Designing a minibinder for a Megamonas transcriptional regulator

The target is a helix-turn-helix transcriptional regulator from Megamonas, possibly just one domain of it.

Target sequence: KNPLHLGMGSMSKQYRLSKACTLLRKTSLSITDISYTVGFQHAPYFTKLFTQYIGETPSEYRKEYMRFGEDSFS

Starting binder, 79 residues: QHSVEDVIALASGDALRLLQLIAADPSEEYSPDEALRVAERSMQAHVDDVADEGGSGEQLERARSALRQIRAIIERLRQ

Modelled complex:
Amino acid sequence: KNPLHLGMGSMSKQYRLSKACTLLRKTSLSITDISYTVGFQHAPYFTKLFTQYIGETPSEYRKEYMRFGEDSFS
Amino acid sequence: QHSVEDVIALASGDALRLLQLIAADPSEEYSPDEALRVAERSMQAHVDDVADEGGSGEQLERARSALRQIRAIIERLRQ
Repeated sequence: KNPLHLGMGSMSKQYRLSKACTLLRKTSLSITDISYTVGFQHAPYFTKLFTQYIGETPSEYRKEYMRFGEDSFS
Repeated sequence: QHSVEDVIALASGDALRLLQLIAADPSEEYSPDEALRVAERSMQAHVDDVADEGGSGEQLERARSALRQIRAIIERLRQ
């Protein structure tokens, strides 16, 4: 995994969403908190972009990761 | 027929902000119907997130109010 090199004002949308996926898997931060942490200013819009790019909502992604992650350890 | 700008003119609050951000994204072009359906789905997910995270009743009602507004706009434009 490549480290994020911040030119803080130039992070791509895709890179921010990838970071959001990591936070969804690794933390219990709320969806709203994750959105602001990765640089979005409007949580419903973050959800729109996440769903567009990832194919499911942030909440669905977290729930599916928990299920699939457990299966992966089996 | 309505433009996305006409749809934005019917909205206020969080619904307005969401529709403005959807419309401003240069990487996507949505018809008015598509923009409204995307906004509706996204706001519904936000309502669910706030409810699941134990958000305050005020936060939850604000999210639900925005969702109701988006749905009302959809219905108005179909009739």

The site is largely helical and includes the target's Ile31, His42, Pro44, Tyr45 and Lys48. The binder meets it with its second and third helices and the loop between them. Every structure and effect described here is computed, not measured. Each design alters the current lead, initially the starting binder, and changes always refer to binder residues.

1. Does Asp14→Ala + Leu21→Gly make the binder stickier? No, it is predicted to be less sticky. In the lead, Asp14 grazes the target's His42, and Leu21 rests against its His42 and Tyr45. The variant cannot be placed reliably, but glycine removes that side chain and may also destabilize the second helix.

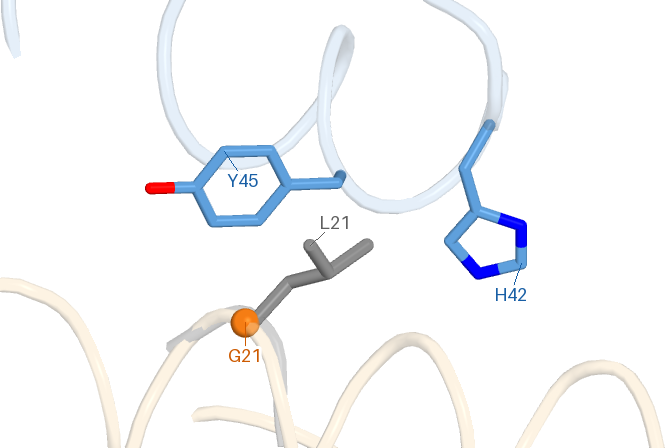
Leu21→Gly beside the target's His42 and Tyr45, with the old side chain gray, the new orange and target residues blue. Here and below, any dashes link polar atoms that lie close in one sampled model; the text counts only contacts that most of the models share.

2. Does Leu18→Tyr + Asp25→Glu improve binding? No, predicted binding gets worse. Leu18 lies against the target's Pro44 and Tyr45, while Asp25, in the loop, forms a salt bridge with its Lys13. Both replacements are larger, but with the new arrangement uncertain, contacts cannot explain the loss.

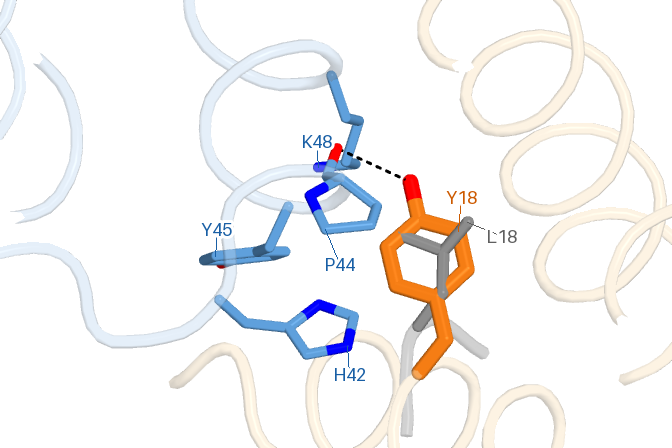
Leu18→Tyr with the target's His42, Pro44, Tyr45 and Lys48.

3. Would Leu21→Ile + Val38→Ala weaken or strengthen the grip? It weakens the predicted grip greatly, and no dependable placement emerges. Isoleucine branches closer to the backbone, which may fit poorly beside the target's His42 and Tyr45. Alanine shortens a third-helix side chain that leans on the target's Lys48.

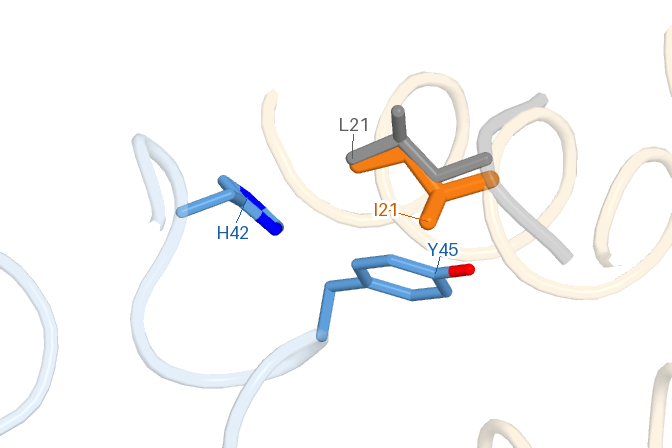
Leu21→Ile laid onto the earlier design's pose, near the target's His42 and Tyr45.

4. Is Arg17→Thr + Asp25→Glu likely to gain or lose affinity? It is predicted to gain, and becomes the current lead. Thr17 touches the target's His42 as arginine did. Glu25 trades the target's Lys13 for a salt bridge with Lys48, and both rests on and hydrogen-bonds to its Tyr45. The longer reach plausibly outweighs a lost hydrogen bond between binder Glu28 and target Gln52, though Thr17 may contribute.

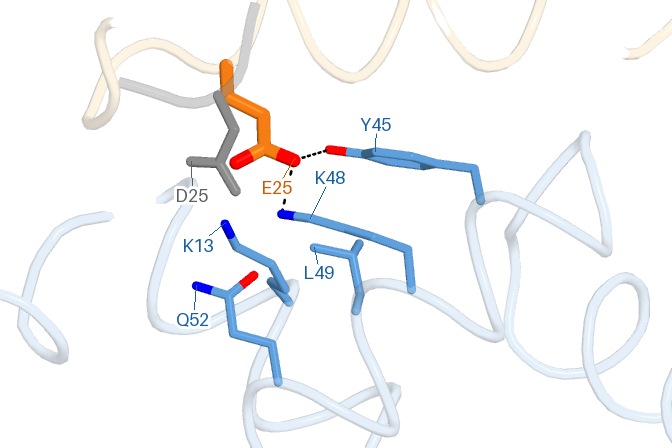
Asp25→Glu with the target's Lys13, Tyr45 and Lys48.

5. In the model, does Glu25→Asp + Asp49→Thr tighten or loosen the complex? It loosens it. Asp25 keeps the hydrogen bond to the target's Tyr45 but swaps its Lys48 for Lys13, and binder Glu28 regains target Gln52. On the third helix, Thr49 still touches the target's Ile31 and Ser59 but loses aspartate's hydrogen bond to the Ser59 backbone. Either change could be costly.

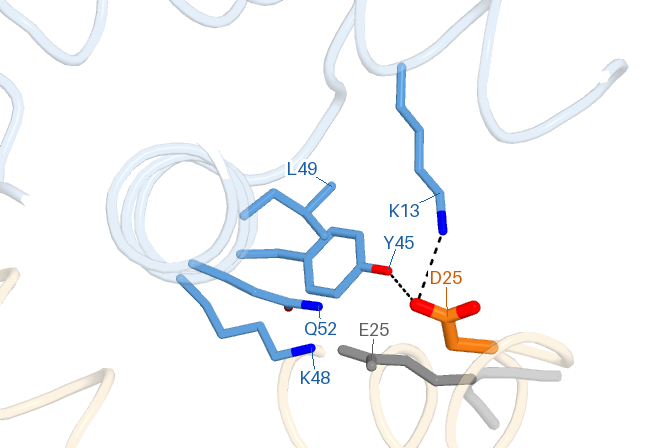
Glu25→Asp with the target's Lys13, Tyr45, Lys48 and Gln52.

6. Is the binder stickier with Asp52→Asn + Glu53→Ile? No, the prediction is less sticky. Neutral Asn52 gives up a salt bridge with the target's Lys63 and a hydrogen bond to its Ser59. Ile53 still touches the target's Ser30, but its side chain cannot hydrogen-bond to the Ile31 backbone. This end of the third helix seems to benefit from acidic groups.

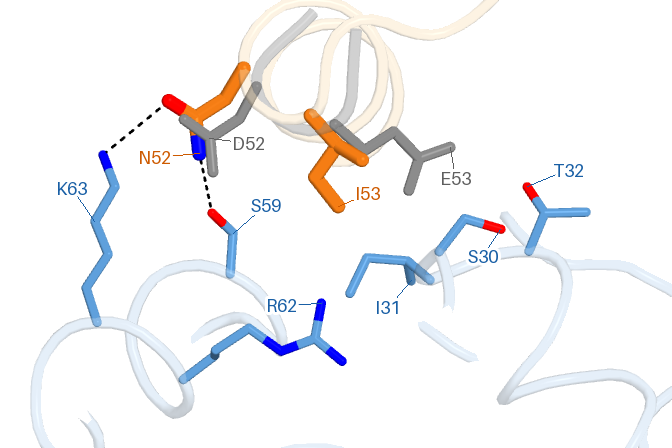
Asp52→Asn + Glu53→Ile with the target's Ser30, Ile31, Ser59 and Lys63.

7. Does binding improve with Leu21→Phe + Glu53→Ser? No, it is predicted to worsen. Phe21 meets the same target residues as leucine, His42 and Tyr45. Ser53 loses the hydrogen bond to the target's Ile31 backbone, perhaps for lack of reach. As in the previous design, binder His46 also parts from target Ala43.

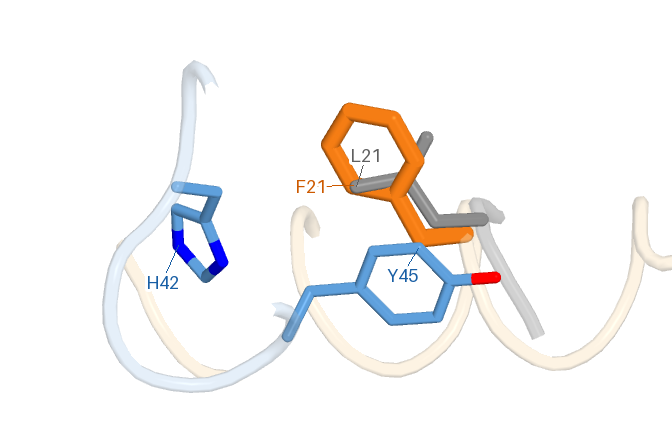
Leu21→Phe beside the target's His42 and Tyr45.

8. What does Glu25→Tyr + Asp49→Tyr do to the grip? It weakens it sharply in the prediction, leaving the binder's position unresolved. The lead uses these acids to engage the target's Tyr45 and Lys48 at one end and Ser59 at the other. Tyrosine cannot make the salt bridge, and its ring may crowd either spot.

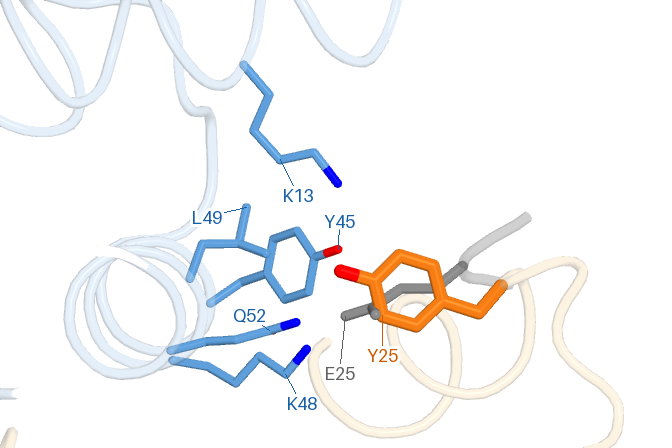
Glu25→Tyr laid onto the earlier design's pose, near the target's Tyr45 and Lys48.

9. Should we expect more or less affinity from Leu21→Trp + Ile22→Leu + Val38→Thr + Glu53→Gly? Much less is expected. Trp21 keeps the target's His42 and Tyr45 as neighbors, and Thr38 keeps its Lys48. Leu22, however, shifts from the target's Tyr45 to Lys48, and Gly53 loses the hydrogen bond to its Ile31 backbone. Glycine may also weaken the helix, but no single cause stands out.

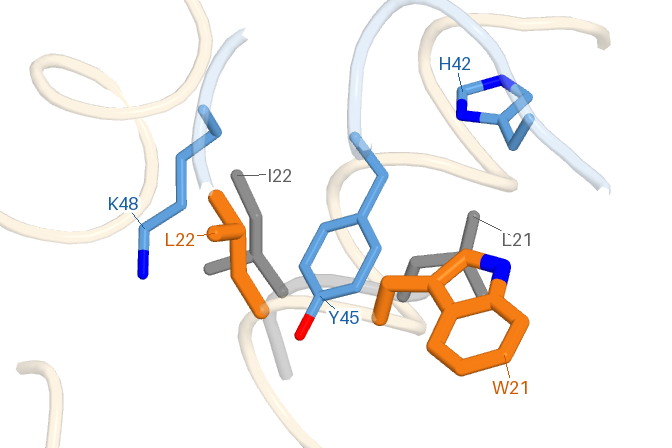
Leu21→Trp + Ile22→Leu with the target's His42, Tyr45 and Lys48.

10. Does Asp14→Glu + Leu21→Ile tighten or loosen the modelled complex? It loosens it considerably. Glu14 only brushes the target's His42 and Pro44, and Ile21 keeps leucine's partners. Nearby, binder Leu18 picks up target His42 while binder Ile22 loses target Tyr45. The second helix may sit differently, though these small shifts hardly explain so large a drop.

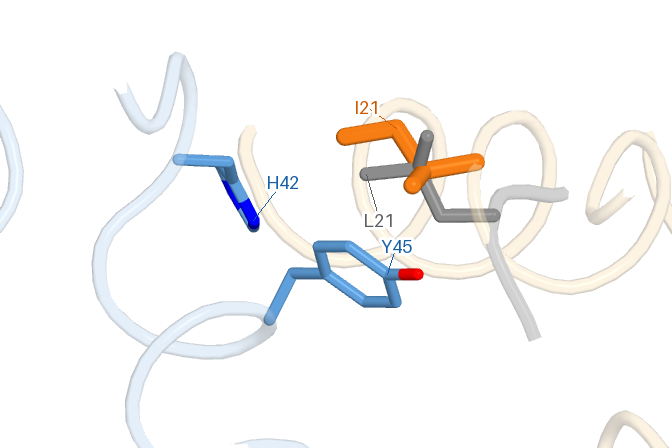
Leu21→Ile beside the target's His42 and Tyr45.

11. Does Leu18→Tyr + Met43→Val make a stickier binder? No, it is predicted to be far less sticky. Tyr18 adds contact with the target's His42 and a hydrogen bond to its Pro44 backbone, and binder His46 gains one to target Thr47. Yet the shorter Val43 scarcely reaches target Pro44, and binder Ile22 leaves target Tyr45. Added hydrogen bonds apparently need not repay lost nonpolar contact.

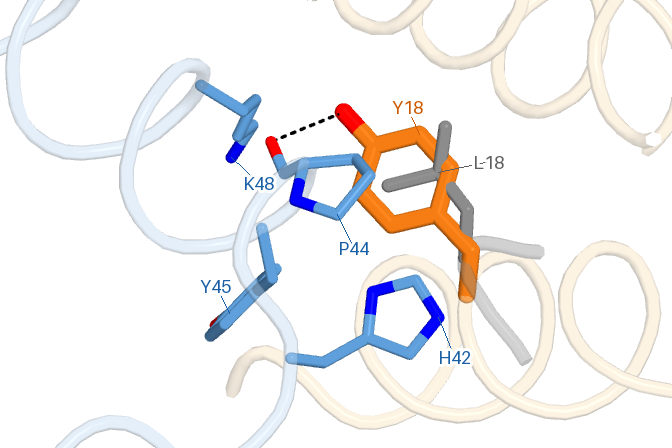
Leu18→Tyr with the target's His42, Pro44 and Tyr45.

12. Can Asp14→Gly + Ala45→Asp improve binding? No, predicted binding is much worse, with no trustworthy arrangement of the pair. The lead's Asp14 lightly touches target His42, and its Ala45 skims target Thr47 and Thr57. Glycine could destabilize the second helix, while aspartate might force a charge into a tight space.

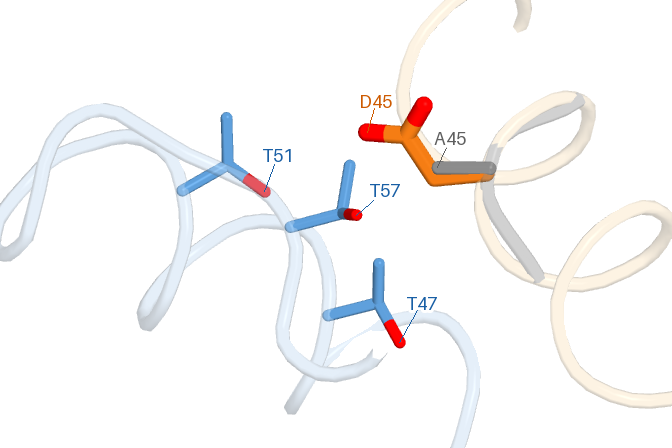
Ala45→Asp laid onto the earlier design's pose, near the target's Thr47, Thr51 and Thr57.

13. Is the grip weaker or stronger with Leu21→Val + Asp49→Ile? The predicted grip is far weaker. Val21 keeps the target's Tyr45 but loses its His42, and binder Ile22 slips off that tyrosine. Ile49 still meets the target's Ile31 and Ser59 but drops the backbone hydrogen bond, suggesting that nonpolar contact is a poor substitute here.

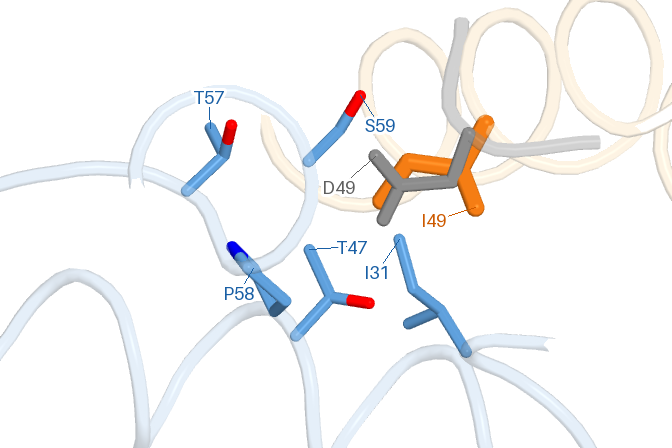
Asp49→Ile with the target's Ile31, Thr47 and Ser59.

14. Is affinity likely to rise or fall with Leu18→Met + Glu28→Asp + Val38→Arg + Met43→Trp? It is predicted to fall steeply, and the binder's placement becomes uncertain. The lead's Glu28 has no stable partner, but Leu18 and Met43 both cover target Pro44, where tryptophan may be too bulky. Arg38 could repel target Lys48, which valine rests against.

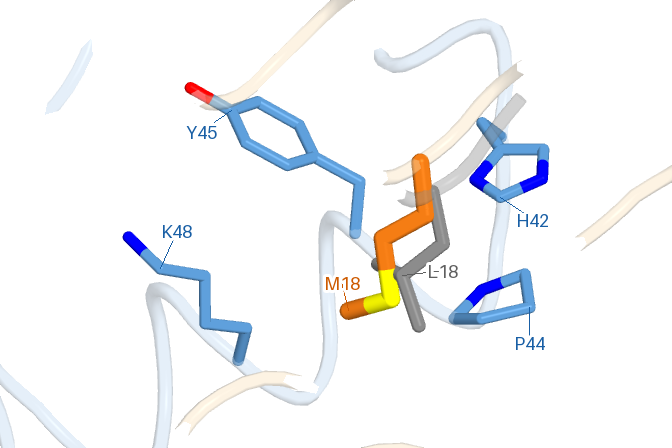
Leu18→Met with the target's His42, Pro44, Tyr45 and Lys48.

15. In the model, is the complex tighter or looser with Ile22→Val + Asp49→Leu? It is much looser. The smaller Val22 only grazes the target's Tyr45, and binder Glu25 stops resting against that ring. Leu49 touches the target's Ile31 and Pro58 but loses the hydrogen bond to its Ser59. Both ends of the interface appear to suffer.

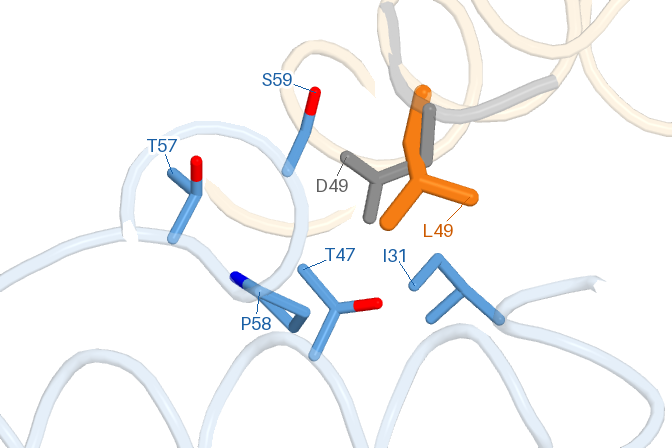
Asp49→Leu with the target's Ile31, Pro58 and Ser59.

16. Does Leu21→Asn + Glu53→Asp make the binder stickier? Yes, it is predicted to be stickier, and becomes the current lead. Asn21 keeps the target's Tyr45 but loses its His42. Asp53 retains the hydrogen bond to the target's Ile31 backbone, nestles against that residue and adds a salt bridge with its Arg62. The shorter acid seems better placed, though its effect cannot be separated from that of Asn21.

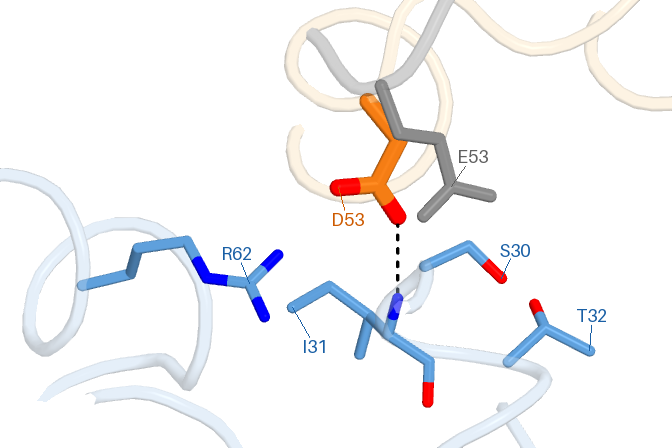
Glu53→Asp with the target's Ser30, Ile31 and Arg62.

17. Does Ser42→Ala + Asp49→Ser + Gly55→Ala + Gln59→Glu improve binding? Yes, predicted binding improves, making this the current lead. Ala42 stays against target Lys48. Ser49 gives up target Ile31 and Thr47 but hydrogen-bonds to both the side chain and backbone of target Ser59, while binder His46 takes over the bond to Thr47. Glu59, on the fourth helix, gains a hydrogen bond to target Thr32. Ala55 has no lasting contact but may stiffen its loop. Some contacts fade, including binder Val38 with target Lys48, and no one change can claim the gain.

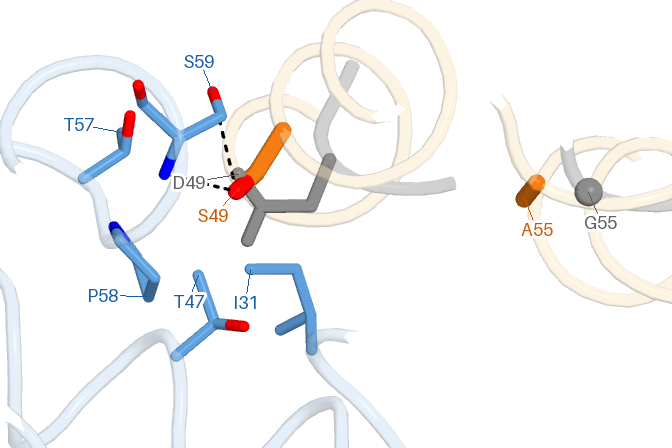
Asp49→Ser + Gly55→Ala with the target's Ile31, Thr47 and Ser59.

18. Would Ile22→Tyr + Ala42→Gln + Asp52→Lys + Glu59→Gln weaken or strengthen the grip? It weakens the predicted grip severely, with no reliable fit found. Lys52 puts a positive charge where aspartate paired with target Lys63. Tyr22 and Gln42 add bulk near the target's Tyr45 and Lys48, and Gln59 may undo the bond to its Thr32. Any of these could contribute.

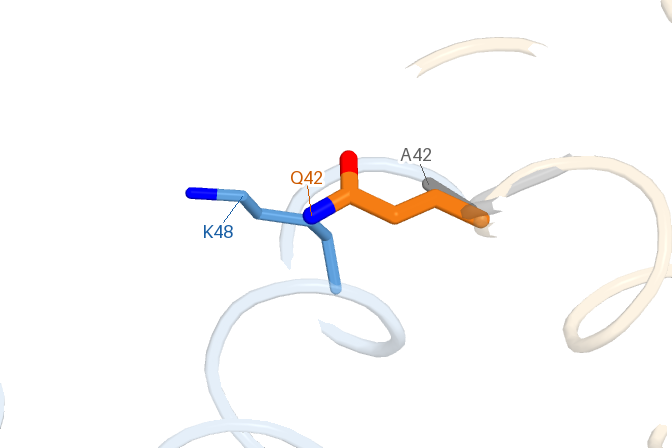
Ala42→Gln laid onto the earlier design's pose, beside the target's Lys48.

19. Is His46→Met + Ser49→Asn likely to gain or lose affinity? It is predicted to lose a great deal, and the binder's position is again unclear. His46 lies against the target's Ala43, Pro44 and Thr47, hydrogen-bonding to the last, a role methionine fills poorly. Asparagine is polar but may not match serine's close fit with target Ser59.

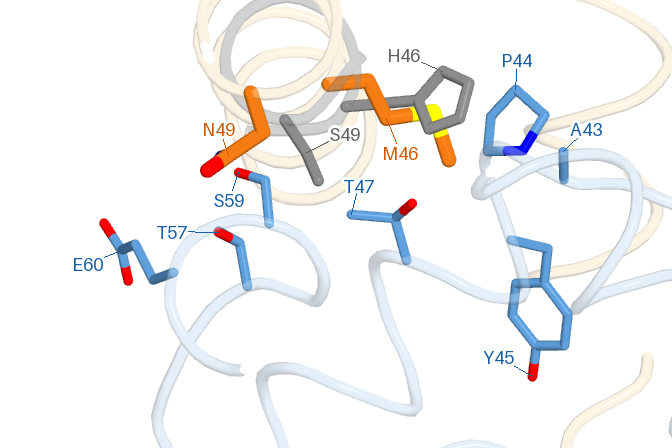
His46→Met + Ser49→Asn laid onto the earlier design's pose, near the target's Ala43, Pro44, Thr47 and Ser59.

The best design overall is design 17, which carries forward the changes from designs 4 and 16. It is predicted to bind far better than the starting binder, with a confidently modelled interface.

Final sequence: QHSVEDVIALASGDALTLLQNIAAEPSEEYSPDEALRVAERAMQAHVDSVADDGASGEELERARSALRQIRAIIERLRQ

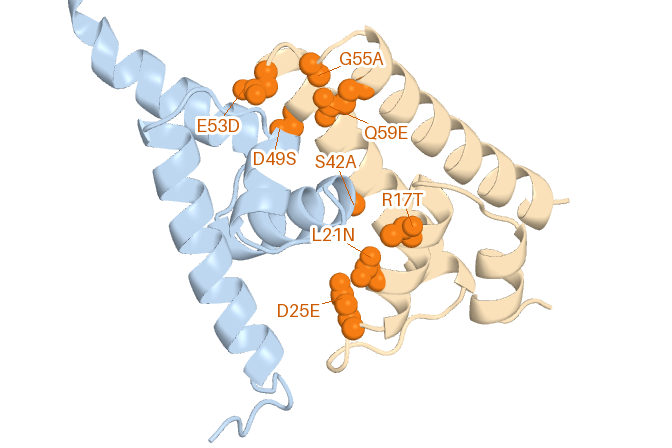
The whole final complex, with the target pale blue, the binder pale orange and side chains that differ from the start as orange spheres.

What does this target want from a binder? Since changes always came in groups, the preferences are inferences. Around the target's His42, Pro44 and Tyr45, the predictions favor modest side chains on the binder's second helix: Asp14 for a hydrogen bond to His42, with Thr17, Leu18 and Asn21 for close contact. In the loop they favor Glu25, long enough to join target Tyr45 and Lys48.

On the third helix, they favor a small Ala42 against target Lys48, Met43 over target Pro44, and His46 to cover that proline while bonding to target Thr47. Position 49 suits a compact hydrogen-bonding residue, serine or aspartate, facing target Ser59. Binder Asp52 and Asp53 supply negative charges for target Lys63 and Arg62, and binder Glu59 reaches target Thr32.

The predictions argue against new aromatic rings at binder positions 18, 21, 22 and 25, glycine within the contacting helices, nonpolar residues at 49, and removing the acid at 52 or 53.